The binder covers a surface of signal peptidase I from Enterobacterales that is made mostly of β-strands, where an exposed strand edge runs beside a patch of aromatic and aliphatic side chains, with charged residues around the rim. The structures and binding changes described here all come from a model that evaluates predicted interfaces, and none is measured.

Target sequence: MNGCLPADFYMIDHSDKTIKTGELIAFNMPKSVRFIPENERVIKIVAGVGGDKLKVTMDGVYNGDKFFEANARRISKKYSIPSILIEKELIIPEGEVFLIGQTDHSWDSRFWGTVKLNSVIGKTYAIF

Starting minibinder, 65 residues: MSEREKKIEEIFERRREIVKEVSDRDEIIEKLLEVIKEVMGDPVEVLTPNQSYYVTSNGIEVKVN

A model of the two together, with the target as the first chain:
């Protein structure tokens, strides 16, 4: 869902598929994720990459000393997803990334898991 | 700083200059698309609330898929 980030205008660089924690990327939504049309271009923040240990809470995601604020409570309430299914610790598999949005209606890796690098379209910039 | 990073920095510098002179969002988008075409050289995609554009050195196309 393109409205899950604060900017309205994004440039996707199809020639730059580097992945760094804290940066924006665009990717194609996997078909196994409902509520988002298959192959929809989606832009999210990278909260972690393969090998990272994450702590997911209702208030956001910790990656070591970095905290990515993301309130899970609206989605939890709307779809009756209990906090025990959201709050967890995980080690991201190699070749995968964990993605979050910053809005309270962001449907992201906290709820449907990591994505494989082959889904990444490119490094993305918030223009306006 | 890599050549790619220099291009990105130029896009943001040109954006800052455009927004000093132009307040209309649609006009800002049009001017930025031309800057991106001029500066990037490689294909990029620009997403806006209304539609997406595919930008190459040869032109700016509305992306239909």
């Amino acid at each position: 869902m393109n409205g899950c980030l604060p900017a309205d205008f994004y440039m996707i660089d199809h020639s730059d598929k580097t992945i760094k924690t804290g940066e924006l990327i665009a990717f194609n939504m996997p078909k196994s994720v409902r509520f988002i049309p298959e192959n929809e271009r989606v832009i999210k923040i990278v909260a972690g990459v393969g090998g990272d240990k994450l702590k997911v809470t209702m208030d956001g995601v910790y990656n070591g000393d970095k905290f990515f604020e993301a309130n899970a409570r609206r989605i939890s309430k709307k779809y009756s997803i209990p906090s025990i299914l959201i709050e967890k610790e995980l080690i991201i598999p190699e070749g995968e990334v964990f993605l979050i949005g910053q809005t309270d209606h962001s449907w992201d890796s906290r709820f449907w898991g990591t994505v494989k690098l082959n889904s990444v379209i490119g490094k993305t910039y918030a223009i306006f | 700083m890599s050549e790619r990073e220099k291009k990105i920095e130029e896009i943001f510098e040109r954006r800052r200059e455009i927004v000093k002179e132009v307040s209309d969002r649609d006009e800002i988008i049009e001017k930025l698309l031309e800057v991106i075409k001029e500066v990037m050289g490689d294909p990029v995609e620009v997403l806006t609330p209304n539609q997406s554009y595919y930008v190459t050195s040869n032109g700016i196309e509305v992306k239909v898929n």

In the starting design, the binder's first two helices lie across target residues F9, M11, Y125, I127 and F128. Its first strand pairs with the target's strand edge through backbone hydrogen bonds from binder E45 and L47 to target I12 and Y10. Binder R4, R25 and E45 form salt bridges with target D13, D8 and R41, respectively. Each variant is compared with the baseline, meaning the best design so far.

T48I, in the loop after the binder's first strand, is computed to be unfavorable. Isoleucine keeps the threonine's contact with target F9 and also reaches target D8, while binder R15 stops packing against target I127. A nonpolar group may be a poor neighbor for the aspartate's carboxylate. T48 stays.

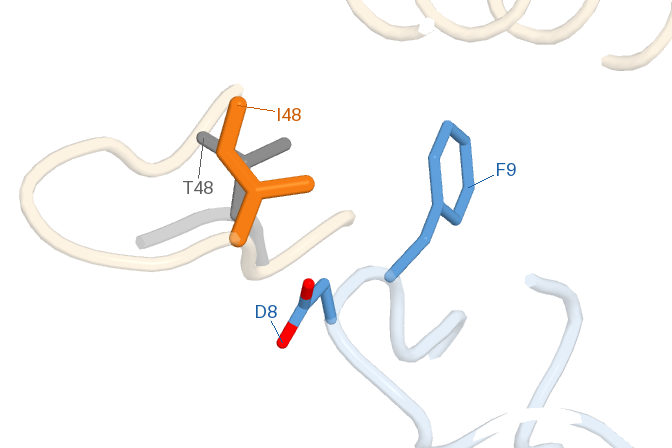
T48I beside target D8 and F9, with the old side chain in gray, the new one in orange and target residues in blue. The close-ups each come from a single predicted structure, whose polar contacts are dashed; the text goes by what most predictions agree on, which may be fewer bonds.

Pairing F12L in the first helix with S52K in the second strand leaves predicted binding about the same. Leucine still touches target I127 but lacks the phenylalanine's contact with target Y125. The lysine puts a positive charge near target R41, where serine had no lasting partner. The separate effects of the two swaps are unknown, and neither is kept.

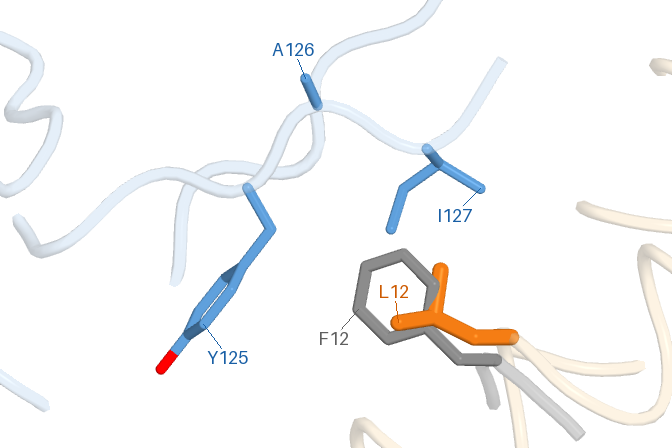
F12L with target Y125, A126 and I127.

With R25W, in the second helix, predicted binding is stronger. Arginine forms a salt bridge with target D8 and rests against target F128. Tryptophan gives up the charge pair but touches both residues and target F9 as well, and binder R15 and L32 also come into contact with target F128. A broad ring probably covers this aromatic patch better than a flexible, charged chain does. W25 enters the baseline.

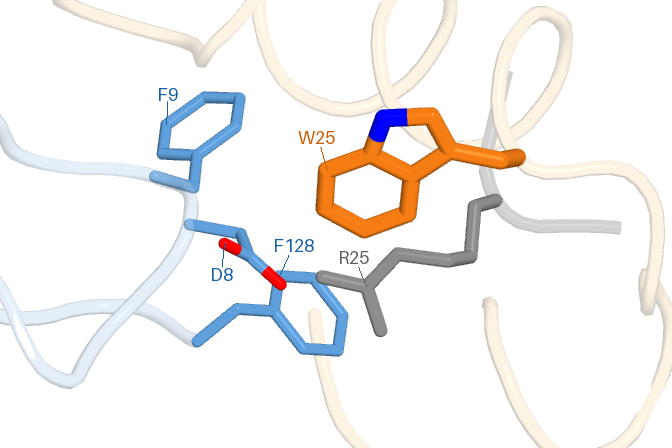
R25W among target D8, F9 and F128.

I36A, further along the second helix, makes predicted binding much weaker. Isoleucine sits against target F9 and M11, and with alanine the model cannot place the binder reliably. A lone methyl group likely leaves a gap in the hydrophobic center of the interface, and it may also undermine the binder's own fold. The baseline keeps I36.

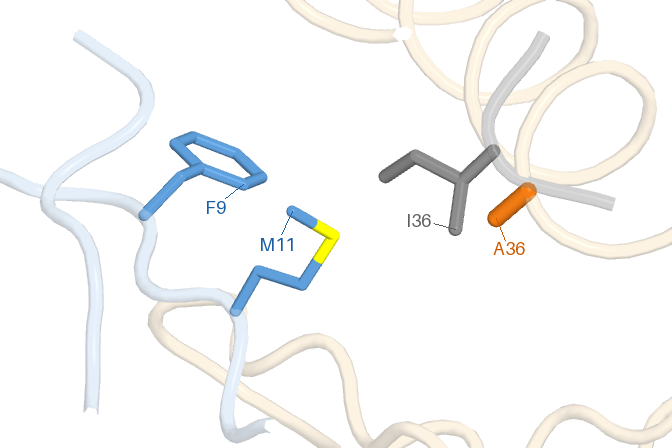
I36A next to target F9 and M11.

The combination of L32R, D42T and E45K is computed to be strongly unfavorable. In the baseline, binder L32 touches target F9 and F128, binder D42 touches target S15, and binder E45 pairs with target R41. The variant has no dependable bound structure. Burying an arginine among aromatic rings and facing target R41 with a lysine are both plausible costs, but no single swap can be blamed. All three are dropped.

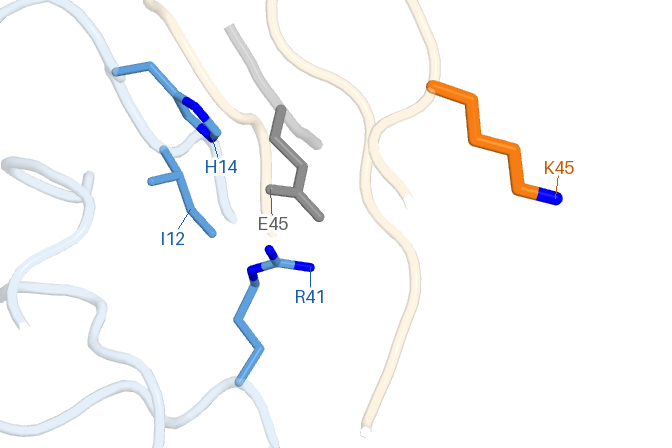
E45K near target I12, H14 and R41, with the variant laid onto the earlier design's pose.

Predicted binding is weaker with R15Y, in the first helix. Tyrosine packs against target I127 and F128 as arginine does, but the hydrogen bond to the backbone of target I127 disappears. Binder V19, W25 and I28 also lose touch with target F128. The arginine, which is retained, seems to anchor the helix so that its neighbors can close around that ring.

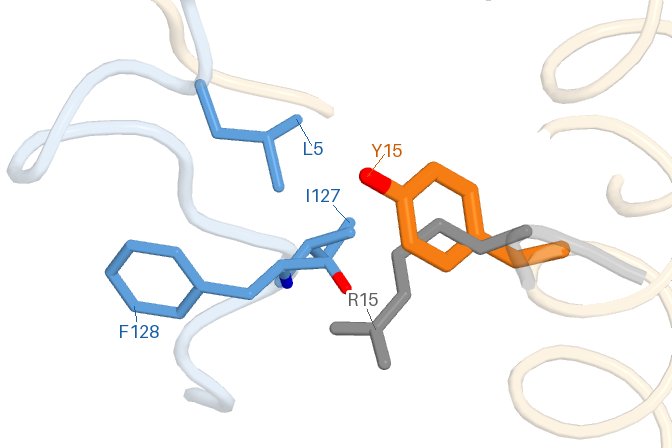
R15Y with target L5, I127 and F128.

F12K is computed to be unfavorable. Lysine reaches target I127 just as phenylalanine does, and the only contact lost is between binder L47 and target I12. The likelier explanation is chemical, since a charged amine is costly to strip of water beside an isoleucine. F12 remains.

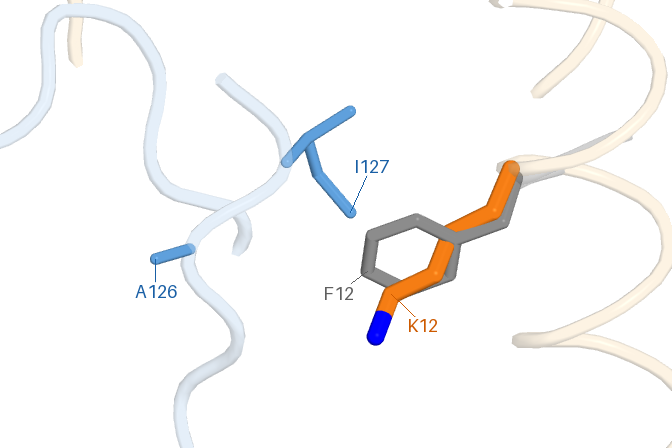
F12K beside target A126 and I127.

Together, L47V in the first strand and P49K in the following loop give stronger predicted binding. Valine keeps the backbone hydrogen bond to target Y10 while shedding the leucine's contacts with target I12 and R41, and lysine touches target D8 as proline did. The contacts do not explain the gain. Valine's preference for strands could contribute, as could a positive charge near the aspartate. Both swaps are carried forward.

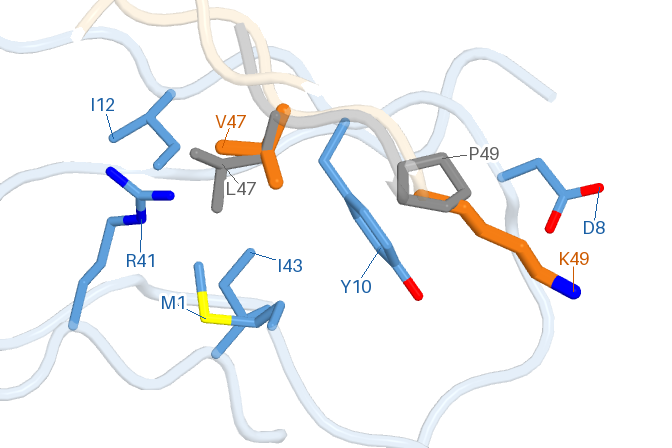
L47V and P49K with target M1, D8, Y10, I12, R41 and I43.

K49Y weakens predicted binding. The lysine's packing against target D8 gives way to a backbone hydrogen bond with the same residue. That bond may not make up for the loss of packing and of a positive charge beside an acidic side chain, and K49 stays in the baseline.

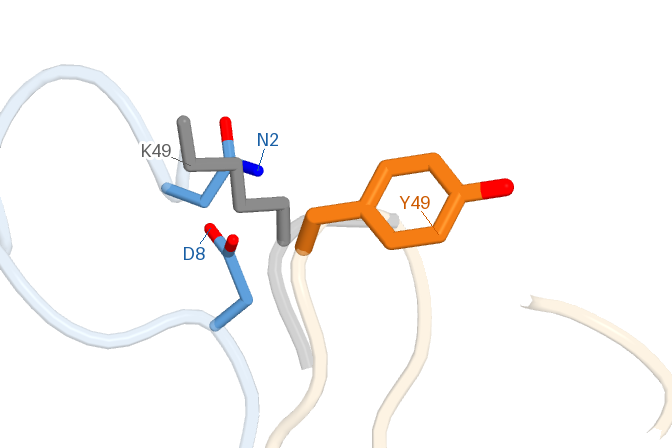
K49Y near target N2 and D8.

A variant carrying K6R, P43Q and E45I is computed to be favorable. Binder position 6 has no persistent contact with the target before or after. In the first strand, proline only grazes target H14 and S15, whereas glutamine hydrogen-bonds to both, including a backbone pairing with the histidine. Isoleucine preserves the backbone bond to target I12 but loses the glutamate's salt bridge to target R41 and hydrogen bond to target H14. Binder R4 also gains a salt bridge with target D16. Longer strand pairing is a plausible cause, though this variant cannot separate the swaps. All three join the baseline.

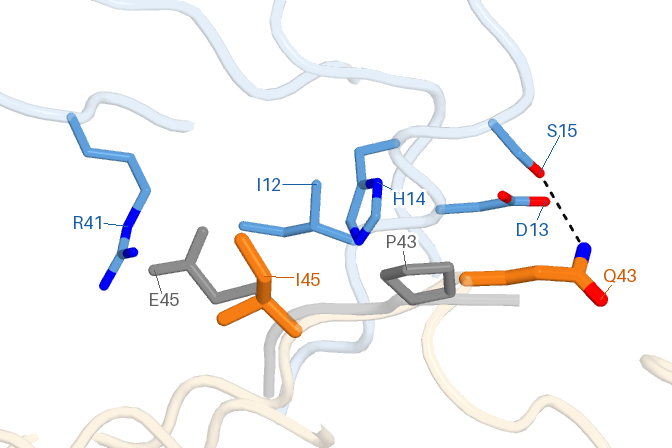
E45I and P43Q along target I12, D13, H14, S15 and R41.

With I8R, in the first helix, predicted binding is weaker. Either side chain lies against target Y125, and binder R4 even adds a hydrogen bond to target S15, so the contacts offer no clear cause. A long, charged side chain may fit poorly into this largely nonpolar spot. The swap is set aside.

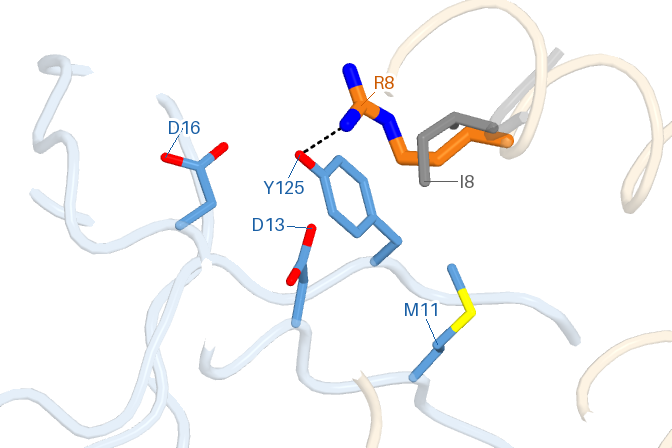
I8R with target M11, D13, D16 and Y125.

W25R, which restores the starting residue, is computed to be unfavorable. In this baseline, tryptophan lies against target C4, L5 and F128. Arginine keeps only the last of these and regains its salt bridge with target D8, while binder R15 loses contact with target F128. The predictions thus prefer tryptophan in two different backgrounds, suggesting that nonpolar coverage is worth more here than the charge pair. W25 is kept.

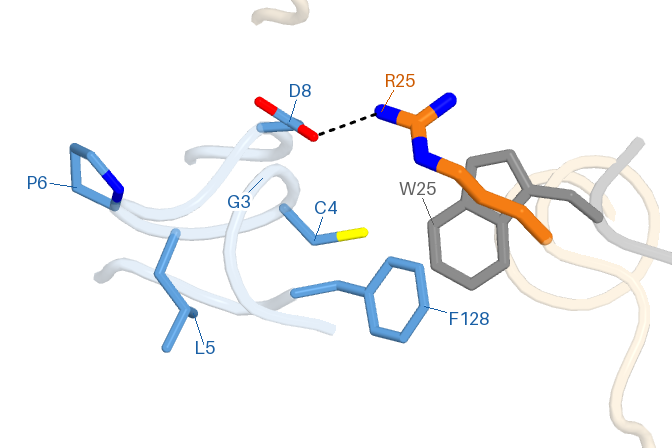
W25R among target G3, C4, L5, P6, D8 and F128.

Predicted binding is much weaker after I45Y. Tyrosine keeps the backbone bond to target I12, adds packing against target I12 and R41, and hydrogen-bonds to that arginine. However, binder D42 and Q43 each lose a hydrogen bond from their backbone to target H14. The bulky ring may win its own contacts by displacing the neighboring stretch of the binder. I45 stays.

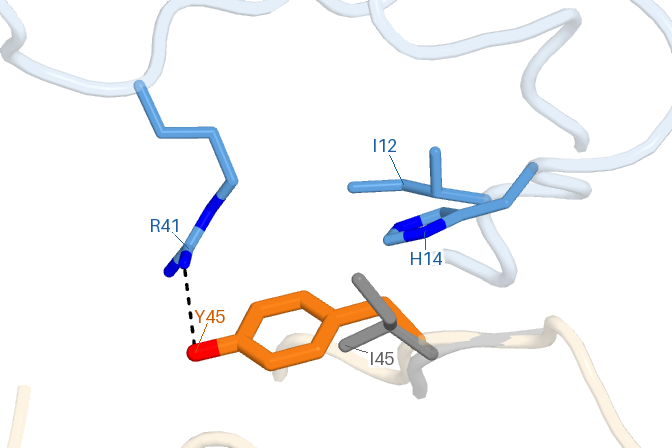
I45Y beside target I12, H14 and R41.

The double swap F12W and W25F is computed to be strongly unfavorable. Tryptophan at binder position 12 merely brushes target Y125, A126 and I127, where phenylalanine packed against the isoleucine. The smaller ring at binder position 25 holds target F128 but no longer reaches target C4 and L5. Aromatic side chains appear not to be interchangeable here, although each swap's share of the loss is unknown. Neither is adopted.

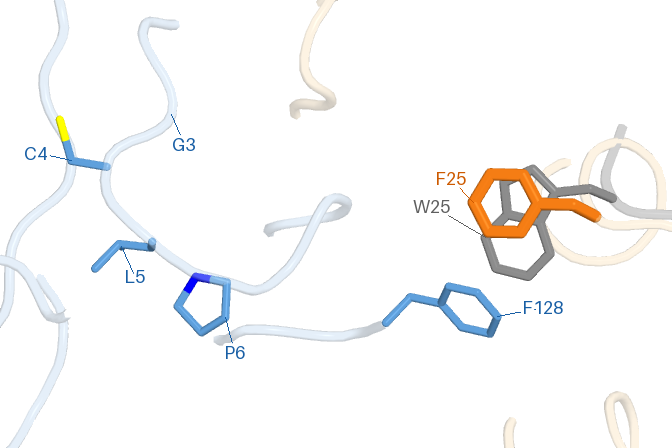
W25F with target G3, C4, L5, P6 and F128.

I8V strengthens predicted binding. Valine keeps the contact with target Y125 and, despite being smaller, adds one with target M11. Nearby, binder E5 gains a salt bridge with target K123, and binder R4 trades its bridge to target D16 for a hydrogen bond to target S15. Removing one carbon may let this end of the helix settle more snugly. V8 becomes part of the baseline.

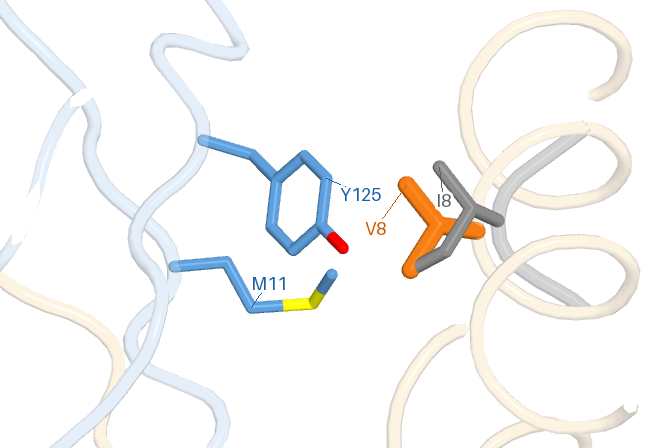
I8V next to target M11 and Y125.

When V8W is combined with I29F in the second helix, predicted binding is weaker. Tryptophan keeps the valine's partners and adds a hydrogen bond to target D13, and phenylalanine touches target F9 as isoleucine did. Yet binder I36 loses target F9, and binder M40 and V44 lose target M11. One or both larger rings may prop the binder away from the hydrophobic center. The baseline is unchanged.

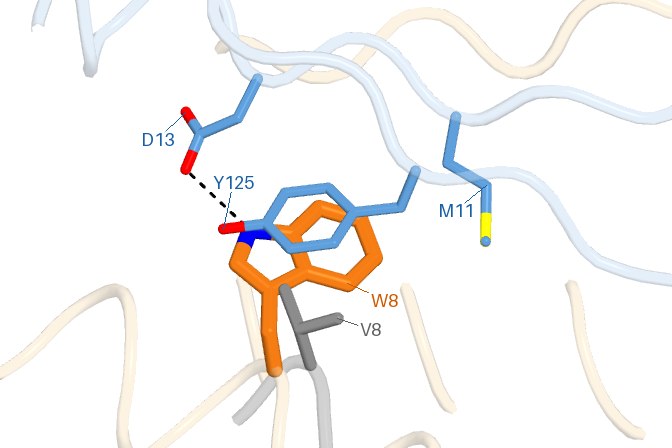
V8W with target M11, D13 and Y125.

I36M is computed to be unfavorable. Methionine retains the contacts with target F9 and M11 and extends to target I127, but binder M40 loses target M11, and the polar links from binder R4 and E5 to target S15 and K123 disappear. Taken with the alanine result, this suggests that the site suits the size and branched shape of isoleucine, which is retained.

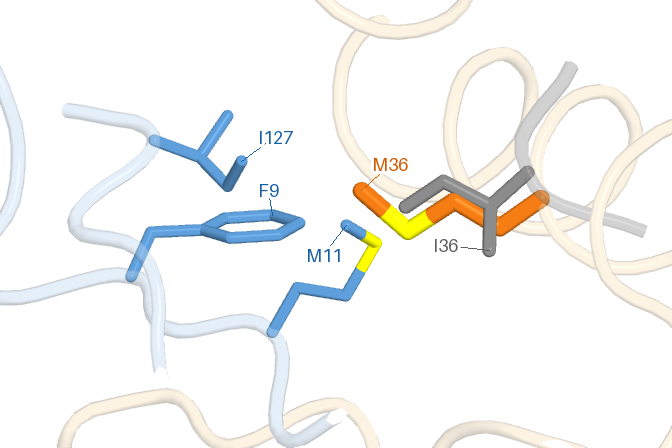
I36M among target F9, M11 and I127.

Q43P, a return to the starting residue, makes predicted binding much weaker. Glutamine pairs with the backbone of target H14 and packs against target H14 and S15, while proline hardly reaches the histidine. Proline has no backbone NH to donate and restricts the chain's shape, so it probably cuts the strand pairing short. Tested alone, this swap supports an important role for P43Q in the earlier three-swap gain. Q43 stays.

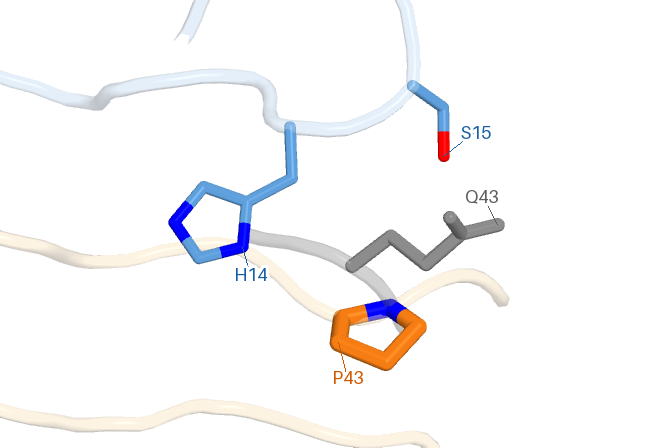
Q43P beside target H14 and S15.

The best design overall is the baseline reached with I8V. It carries K6R, I8V, R25W, P43Q, E45I, L47V and P49K, its predicted binding is much stronger than that of the starting design, and its interface is modelled with confidence.

Final sequence: MSERERKVEEIFERRREIVKEVSDWDEIIEKLLEVIKEVMGDQVIVVTKNQSYYVTSNGIEVKVN

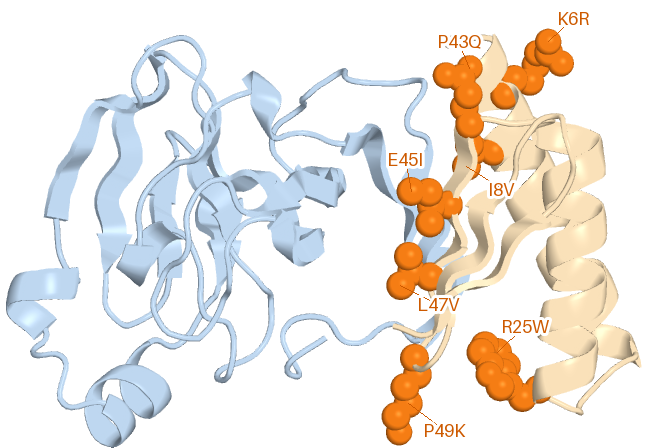
The final complex, with the target in pale blue, the binder in pale orange and the side chains that differ from the start as orange spheres.

The predictions favor a binder that pairs with the target's strand edge and closely covers the hydrophobic patch beside it. Binder Q43, I45 and V47 supply the backbone bonds to target H14, I12 and Y10. Position 43 appears to need a free backbone NH. Compact, branched side chains are compatible with positions 45 and 47, although neither was introduced alone, and lysine is preferred to tyrosine at position 49.

On the binder's helices, the predictions favor tryptophan at 25 over target F128, isoleucine at 36 against target F9 and M11, and a small valine at 8 against target M11 and Y125. They also favor arginine at 15, which bonds to the backbone of target I127, and a nonpolar residue such as phenylalanine at 12. The binder swaps to avoid are proline at 43, tyrosine at 15 or 45, alanine or methionine at 36, isoleucine at 48, and positive charge at 8, 12 or 25. Extra bulk deserves particular caution, because a side chain that gains contacts while its neighbors lose theirs often comes with weaker predicted binding.